Target, a cyclic nucleotide-binding domain-containing protein from Gammaproteobacteria: MLTDEQLKKYGFFKPLTDERAAAIVALAKTINLPADTEVLREGQQADNLYLVLEGRLSLAMYVPGRAPEKSIVSTISRGELLGWSALLPGRMWQATARTLKPPRLLAIDGTKLRELCDRDHEIGYAVMKHVLTVVGQRLAESRLQLLDMFAHPDG
Starting design, a 67-residue minibinder: DDDDDDELYLSFLEFGVDFVDNISDDLSVEQLRITIRFGIDLLANQHNPEKLRRSGRDFVREYRRSQ

Here is the predicted structure of the unmutated complex.
């Protein structure tokens, strides 16, 4: 069970009061998974937002008509979010996530979290701002991979 | 031929870098949600210029309505 002090070590919870962080945790379950396990599969319904408490995952997006080894890949580690599409109603996963180091994840119900964000705008603002930061970081990583691919066309 | 669409499209590759460095404190929750949707669509369609252009037009339209 995570204490208030432990929660504040994660950027996702840091801007929230203890009471608001607890409201989010009440929507969540802690799960432990072995290595080499799919957590998200591209095309399946986006139902949970995940916070990585321990471990490491890969995140890959496969581009139609390209070899799988040329997919866009990122690494997700402790303190980072996975599954932000769960904050958008009716969205499917846009990438596949697979465990590398056996993770411990906080799995937050996406529907209930969206509803909570709508009821409490302090929670809503903090969550959405944090997610937007993560999306932006991922875009920067993808851009660098794309520019590198075009700079080395022999590869 | 919409100048706003061209400007938004041309900024795609810089979106991630600028966004990380310059998250605006002025955005509402709804504007943040619209922007998150746009970012997710960019990630999903970054290899398809026509879909990127459509996503940019949708974002501009939704963002203008939210102001």
């Amino acid at each position: 069970m995570l204490t208030d002090e432990q929660l504040k070590k994660y950027g996702f919870f840091k801007p929230l009061t203890d009471e608001r962080a607890a409201a989010i945790v009440a929507l969540a379950k802690t799960i432990n998974l072995p290595a080499d396990t799919e957590v998200l599969r591209e095309g399946q319904q986006a139902d949970n937002l995940y916070l990585v408490l321990e471990g490491r995952l890969s995140l890959a997006m496969y581009v139609p008509g390209r070899a799988p080894e040329k997919s866009i890949v990122s690494t997700i580690s402790r303190g980072e979010l996975l599954g932000w599409s769960a904050l958008l109603p009716g969205r499917m996963w846009q990438a596949t996530a697979r465990t590398l180091k056996p993770p411990r994840l906080l799995a937050i119900d996406g529907t209930k979290l969206r509803e909570l964000c709508d009821r409490d705008h302090e929670i809503g603002y903090a969550v959405m701002k944090h997610v937007l930061t993560v999306v932006g970081q991922r875009l920067a990583e993808s851009r660098l991979q794309l520019l590198d691919m075009f700079a080395h066309p022999d590869g | 031929d919409d100048d706003d669409d061209d400007e938004l499209y041309l900024s795609f590759l810089e979106f991630g870098v600028d966004f990380v460095d310059n998250i605006s404190d002025d955005l509402s929750v709804e504007q943040l949600r619209i922007t998150i949707r746009f970012g997710i669509d960019l990630l999903a369609n970054q290899h398809n210029p026509e879909k990127l252009r459509r996503s940019g037009r949708d974002f501009v339209r939704e963002y203008r309505r939210s102001q």

The site on the target is a largely nonpolar surface edged with charge. Its helices supply M128, V131, L132, L139, L146, L147 and F150, along with the basic residues K129, R138 and R143. Loops add M61, V63, P64, L88 and R91, and the acidic E42 lies nearby.

The binder meets this surface mainly with two helices. From helix 1, L13 packs against the target's R143 and F19 against L132. From helix 2, L32, I36, L42 and L43 cover nonpolar side chains, while D41 forms a salt bridge with R91. Structures and outcomes alike are computed, not measured: a model scores predicted interfaces. Each design below is compared with the working design, the best so far, which at first is the starting design.

## Design 1: L43K

After L43K, the binder is predicted to bind much more loosely, so the working design keeps L43. This helix 2 leucine packs on the target's R138 and L139. With lysine, the model no longer places the residue confidently. A plausible reason is charge: lysine brings a positive group to a spot that offers a nonpolar side chain and an arginine.

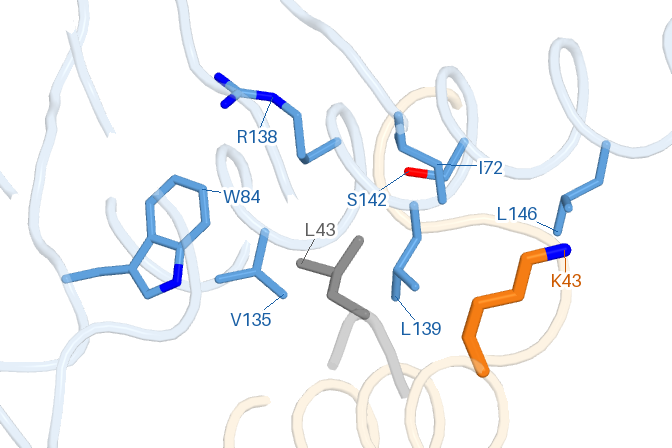
L43K is modelled on the earlier pose, near the target's R138, L139 and L146 (old side chain gray, new one orange, target residues blue). These views use one predicted model apiece and draw its polar contacts as dashes; only those that persist from model to model count as bonds in the text.

## Design 2: I36M + L42Q + L43M + A44P

Under I36M + L42Q + L43M + A44P, the interface with the target is predicted to become much weaker, and none of the four is kept. In the working design, I36 packs on M128, V131 and L132, L42 on L139, L43 on R138 and L139, and A44 on Q94. All four lose their confident placement. Proline tends to disrupt a helix, which may contribute at position 44, but the replacements cannot be judged separately.

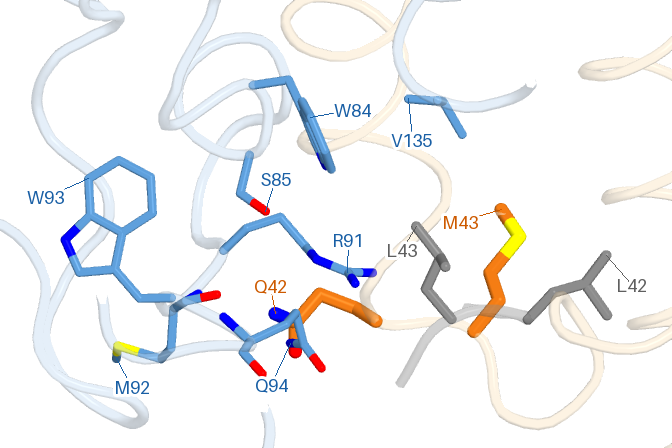
L42Q and L43M are modelled on the earlier pose, with the target's W84, R91, Q94 and V135 among the residues drawn.

## Design 3: V29P

The predicted annotation for V29P is affinity-reducing, and V29 stays. Valine 29, in helix 2, packs on the target's G124 and Y125. The model gives proline no reliable position there. Proline lacks the backbone NH that helices use for hydrogen bonding, so the replacement may disturb the helix as well as the contact.

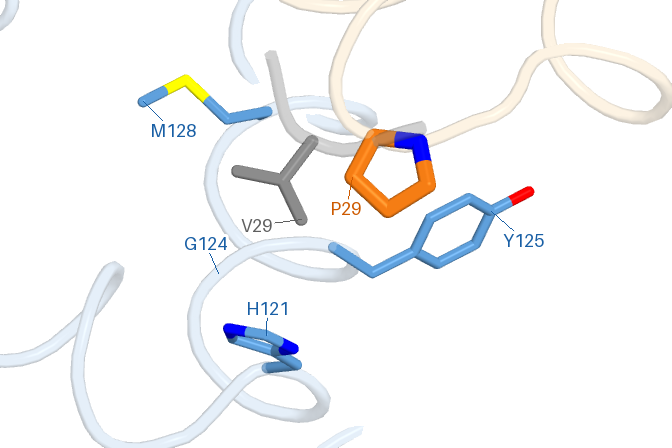
V29P is shown beside the target's H121, G124, Y125 and M128.

## Design 4: L43W

After L43W, the binder is predicted to bind about as before, and the working design is unchanged. Tryptophan still packs on the target's R138 but gives up L139, reaching L59, M61, V73, W84 and A95 instead. Elsewhere, L10 gains L146, and L13 gains L139 and S142. A large aromatic side chain seems tolerable here, perhaps because it remains mostly nonpolar, yet the wider contact brings no predicted gain.

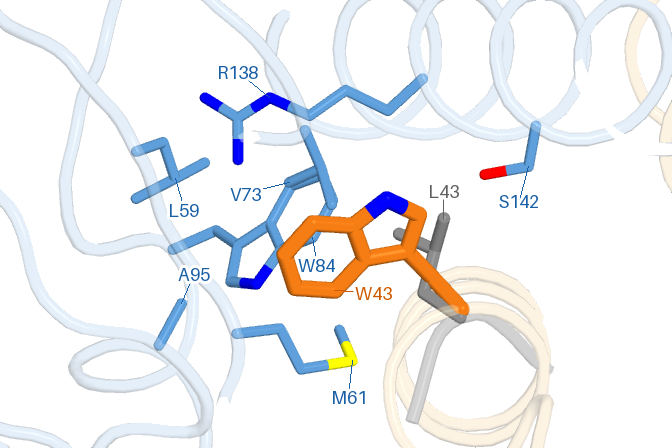
L43W is shown among the target's L59, M61, V73, W84, A95 and R138.

## Design 5: F15L

Under F15L, the interface is predicted to become neither stronger nor weaker, and F15 remains. Position 15, in helix 1, has no lasting contact with the target as either phenylalanine or leucine. The one gain is elsewhere, where E14 packs on R143. With so little contact at stake, a flat result is unsurprising.

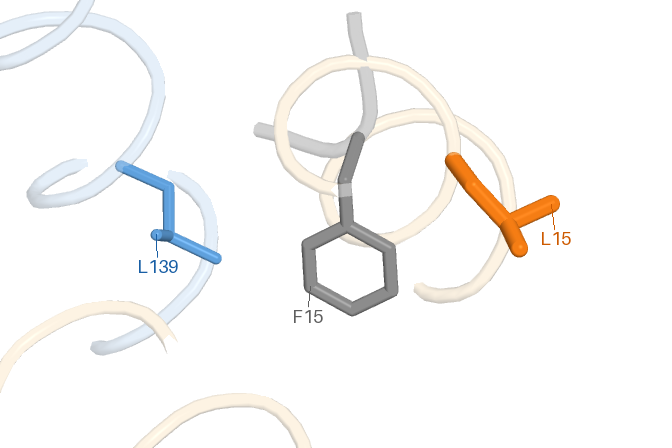
F15L is shown in helix 1, with the target's L139 drawn.

## Design 6: L27A + L32N + D41S + L43F

The predicted annotation for L27A + L32N + D41S + L43F is strongly affinity-reducing, and all four are set aside. L27 has only slight contact with Y125, but L32 packs on Y125, M128 and K129, D41 pairs with R91, and L43 covers R138 and L139. None of the new side chains is placed with confidence. Serine cannot replace aspartate's charge, and asparagine is more polar than leucine. Either could contribute, though the set does not show which matters.

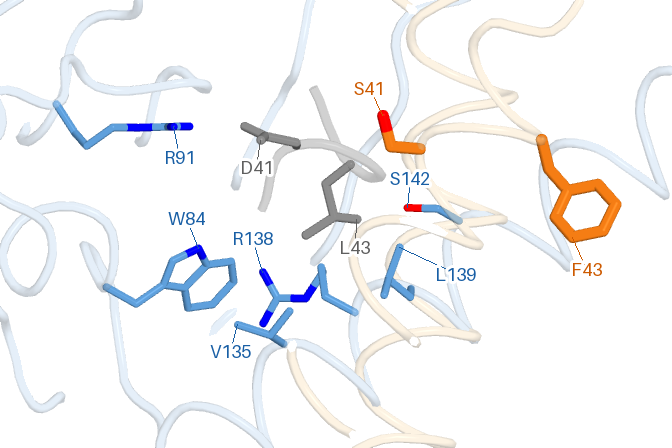
D41S and L43F are modelled on the earlier pose, near the target's R91, R138 and L139.

## Design 7: R37K

After R37K, the binder is predicted to bind more tightly, and K37 joins the working design. Both side chains pack on the target's L88, and both place a positive charge near R91, so the contacts at position 37 do not explain the result. Elsewhere, E14 now packs on L147, P49 packs on M149, and the backbone of S24 hydrogen-bonds to Y125. These may help, but the cause remains open.

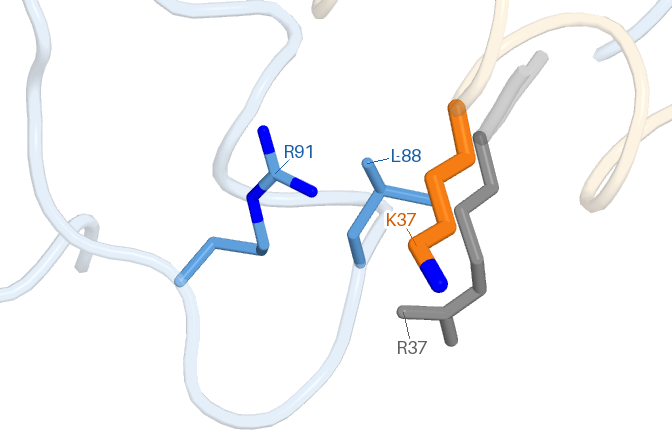
R37K is shown in helix 2, beside the target's L88 and R91.

## Design 8: H47L

Under H47L, the interface is predicted to become weaker, so H47 stays. Histidine 47, in a loop, packs on the target's V63. Leucine keeps that contact and adds I72 and M149, while V20, I23 and Q46 also gain contacts. Against this, L13 loses L147 and F150, and E14 loses L147. Those losses in helix 1 may outweigh the local gain.

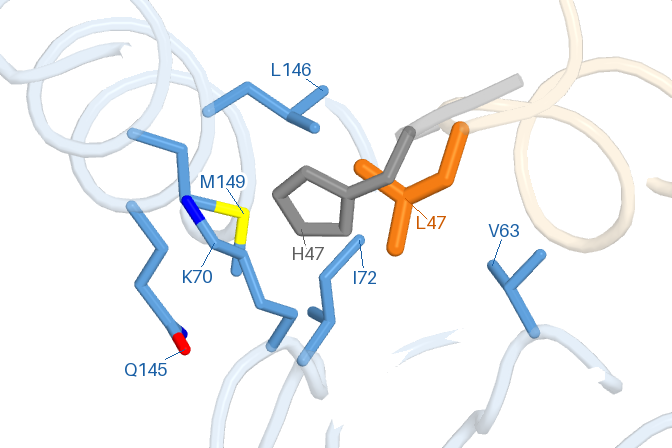
H47L is shown near the target's V63, I72, L146 and M149.

## Design 9: L52F

The predicted annotation for L52F is affinity-reducing, and L52 is retained. This helix 3 leucine packs on the target's L146, M149 and F150, whereas phenylalanine finds no steady contact. Its larger ring may not fit where leucine does. D6 gains F150 and E14 gains a salt bridge with R143, but L13 again loses L147 and F150, and E14 loses L147.

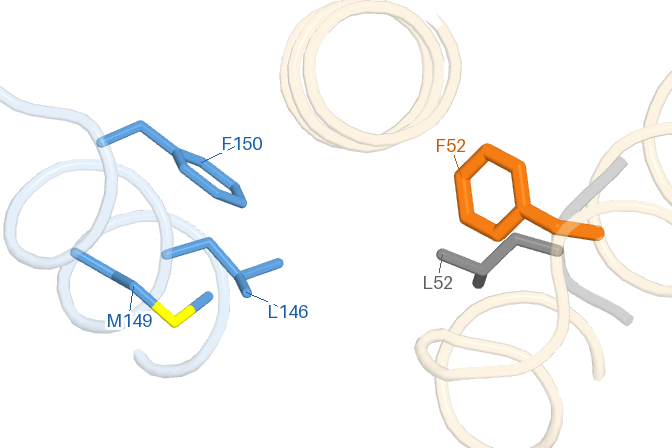
L52F is shown near the target's L146, M149 and F150.

## Design 10: I40M + D41G + N48A + R53K

After I40M + D41G + N48A + R53K, the binder is predicted to bind much more loosely, and nothing is carried forward. I40 packs on the target's W84, and D41 forms a salt bridge with R91. N48 has no steady contact, and R53 only grazes F150 and P153. All four replacements lack a confident placement. Glycine removes the acid that pairs with R91, a likely cost, but its share cannot be separated.

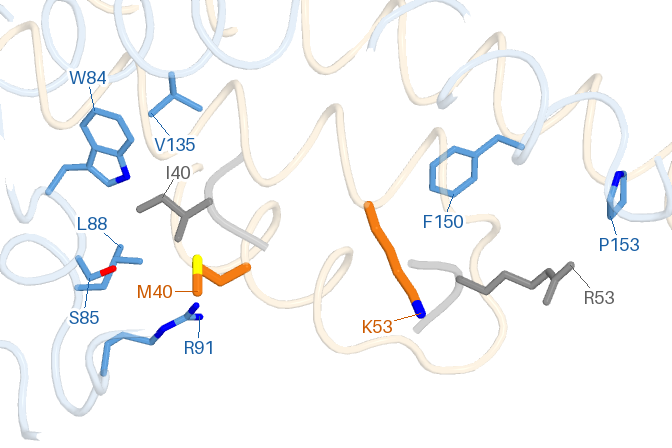
I40M and R53K are modelled on the earlier pose, with the target's W84, L88, F150 and P153 among the residues drawn.

## Design 11: F19Y + R33K + L42F + R53K

Under F19Y + R33K + L42F + R53K, the interface is predicted to become much weaker, and the working design stands. Position 19 has no steady contact before or after. R33 pairs with the target's D118, packs on L88 and hydrogen-bonds to the backbone of L87; K33 keeps only the salt bridge and adds M128. F42 holds L139 but trades F150 for L146, and K53 loses a marginal contact. L13 also gives up L146 and L147, and the S24 backbone bond to Y125 disappears. The lost contacts fit the result, without singling out one replacement.

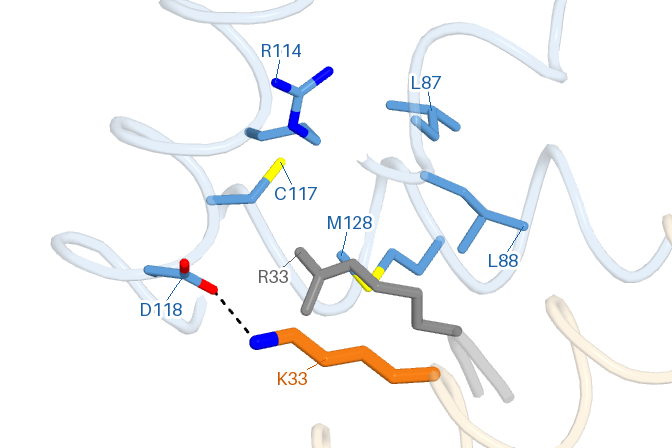
R33K is shown near the target's L87, L88, D118 and M128.

## Design 12: V17I

The predicted annotation for V17I is strongly affinity-enhancing, and I17 enters the working design. Valine 17, in helix 1, packs on the target's G136 and Q137. Isoleucine packs on L139, A140 and R143 instead. D6 gains L146 and F150, and L10 gains L146, while Y9 loses F150 and L13 loses L146 and L147. The slightly larger nonpolar side chain probably suits this surface better.

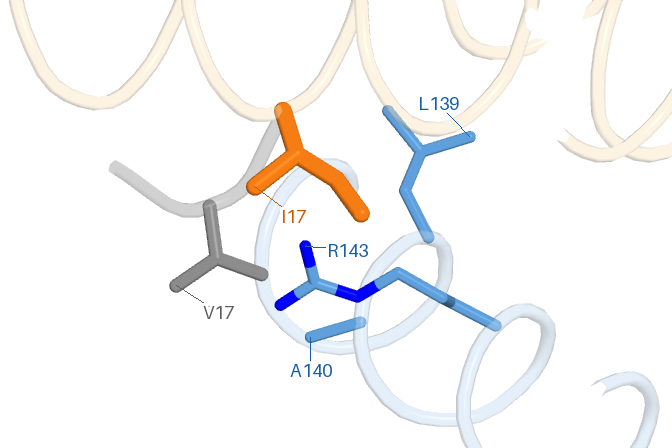
V17I is shown beside the target's L139, A140 and R143, with the old binder laid onto the new pose.

## Design 13: D6A + E7L + V20I + Q46R

After D6A + E7L + V20I + Q46R, the binder is predicted to bind more tightly, and all four are carried forward. Q46 has slight contact with L146, but R46 forms a salt bridge with the target's E42, packs on M61 and P64, and hydrogen-bonds to the backbone of Y62 and Q94. A6 trades L146 for P64 and keeps F150, L7 packs more fully on F150, and I20 stays on L132. Y9 gains P64 and S142, while R33 loses L88 and D118. Opposite charges at R46 and E42 offer a plausible reason, but the four are untested apart.

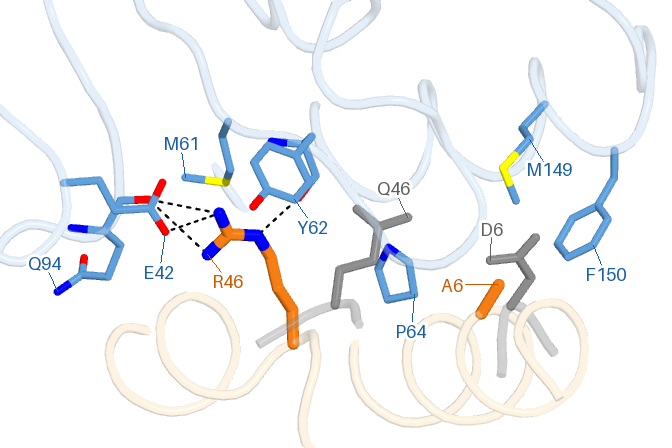
D6A and Q46R are shown near the target's E42, M61, Y62, P64, Q94 and F150.

## Design 14: Y9M + G16F + I17N + I20K

Under Y9M + G16F + I17N + I20K, the interface is predicted to become weaker, and none is kept. Y9 packs on P64, S142 and L146 and hydrogen-bonds to S142; M9 moves to L147 and F150. F16 gains L132, V135, G136 and L139, but N17 retains only a faint touch on A140, and K20 leaves L132 for G136 and Q137. R33 regains D118, while L43 loses R138 and H47 loses V63 and the backbone of Y62. Polar side chains at 17 and 20 may suit this nonpolar patch poorly, though the set does not isolate them.

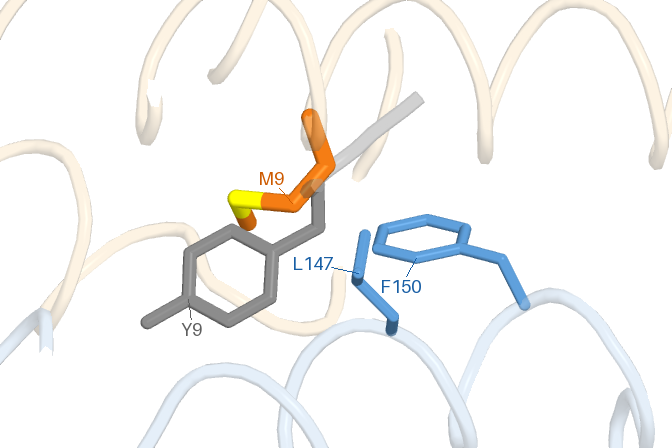
Y9M is shown near the target's L147 and F150, with the old binder laid onto the new pose.

## Design 15: D5A

The predicted annotation for D5A is affinity-neutral, and D5 remains. Aspartate 5, near the start of helix 1, makes slight contact with the target's P64, and alanine packs on it more fully. Alanine is small, so the added contact may be too modest to matter.

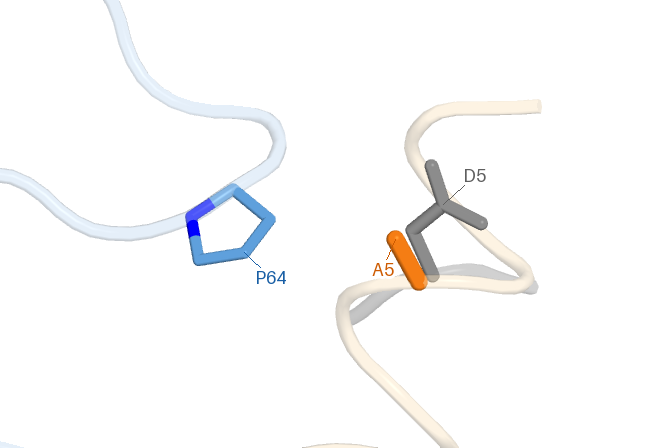
D5A is shown beside the target's P64.

## Design 16: L13F

After L13F, the binder is predicted to bind much more loosely, and L13 stays. Phenylalanine keeps leucine's contacts with the target's L139, S142 and R143 and adds L146. Elsewhere, however, L7 loses F150, and Y9 loses P64 and its hydrogen bond to S142, despite new contacts for Y9, I23 and V29. The bulkier ring may disturb its helix 1 neighbours.

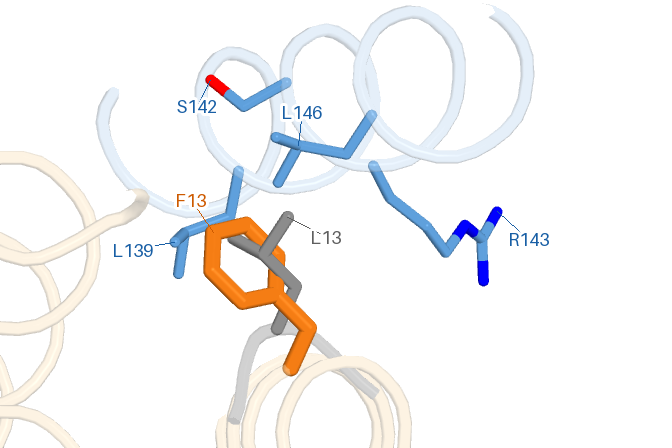
L13F is shown among the target's L139, S142, R143 and L146.

## The final design

The best design overall is the one that adds D6A + E7L + V20I + Q46R to R37K and V17I. It is predicted to bind far more tightly than the starting design.

Final design: DDDDDALLYLSFLEFGIDFIDNISDDLSVEQLRITIKFGIDLLANRHNPEKLRRSGRDFVREYRRSQ

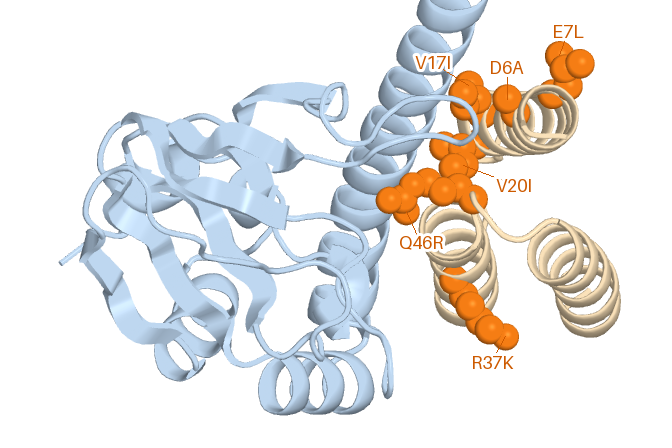
The whole final complex is shown with the target pale blue, the binder pale orange and the side chains that differ from the start as orange spheres.

## What this target wants from a binder

The predictions favor a nonpolar face on helix 1. Isoleucine at 17 has the clearest support, and leucine at 13 is preferred to phenylalanine. A6, L7 and I20 fit the same pattern, but they arrived together with R46. Y9 adds packing and a hydrogen bond to S142.

On helix 2, L32, I36, I40, L42 and L43 cover nonpolar parts of the target. Position 43 accepts tryptophan but not lysine, V29 is favored over proline, and K37 over arginine for reasons the contacts leave unclear. In helix 3, leucine at 52 is preferred to phenylalanine.

Charge belongs where it finds a partner: D41 with R91, D25 with K129, E14 with R143 and, probably, R46 with E42. In the nearby loop, H47 is favored over leucine.

The predictions advise against a positive charge at 43, proline at 29 and extra aromatic bulk at 13 or 52. They also urge caution about removing the acid at 41 or placing polar side chains at 17 and 20, where the evidence comes only from combined replacements. Extra contacts at one position do not guarantee a better design, as L13F and H47L both show in the model.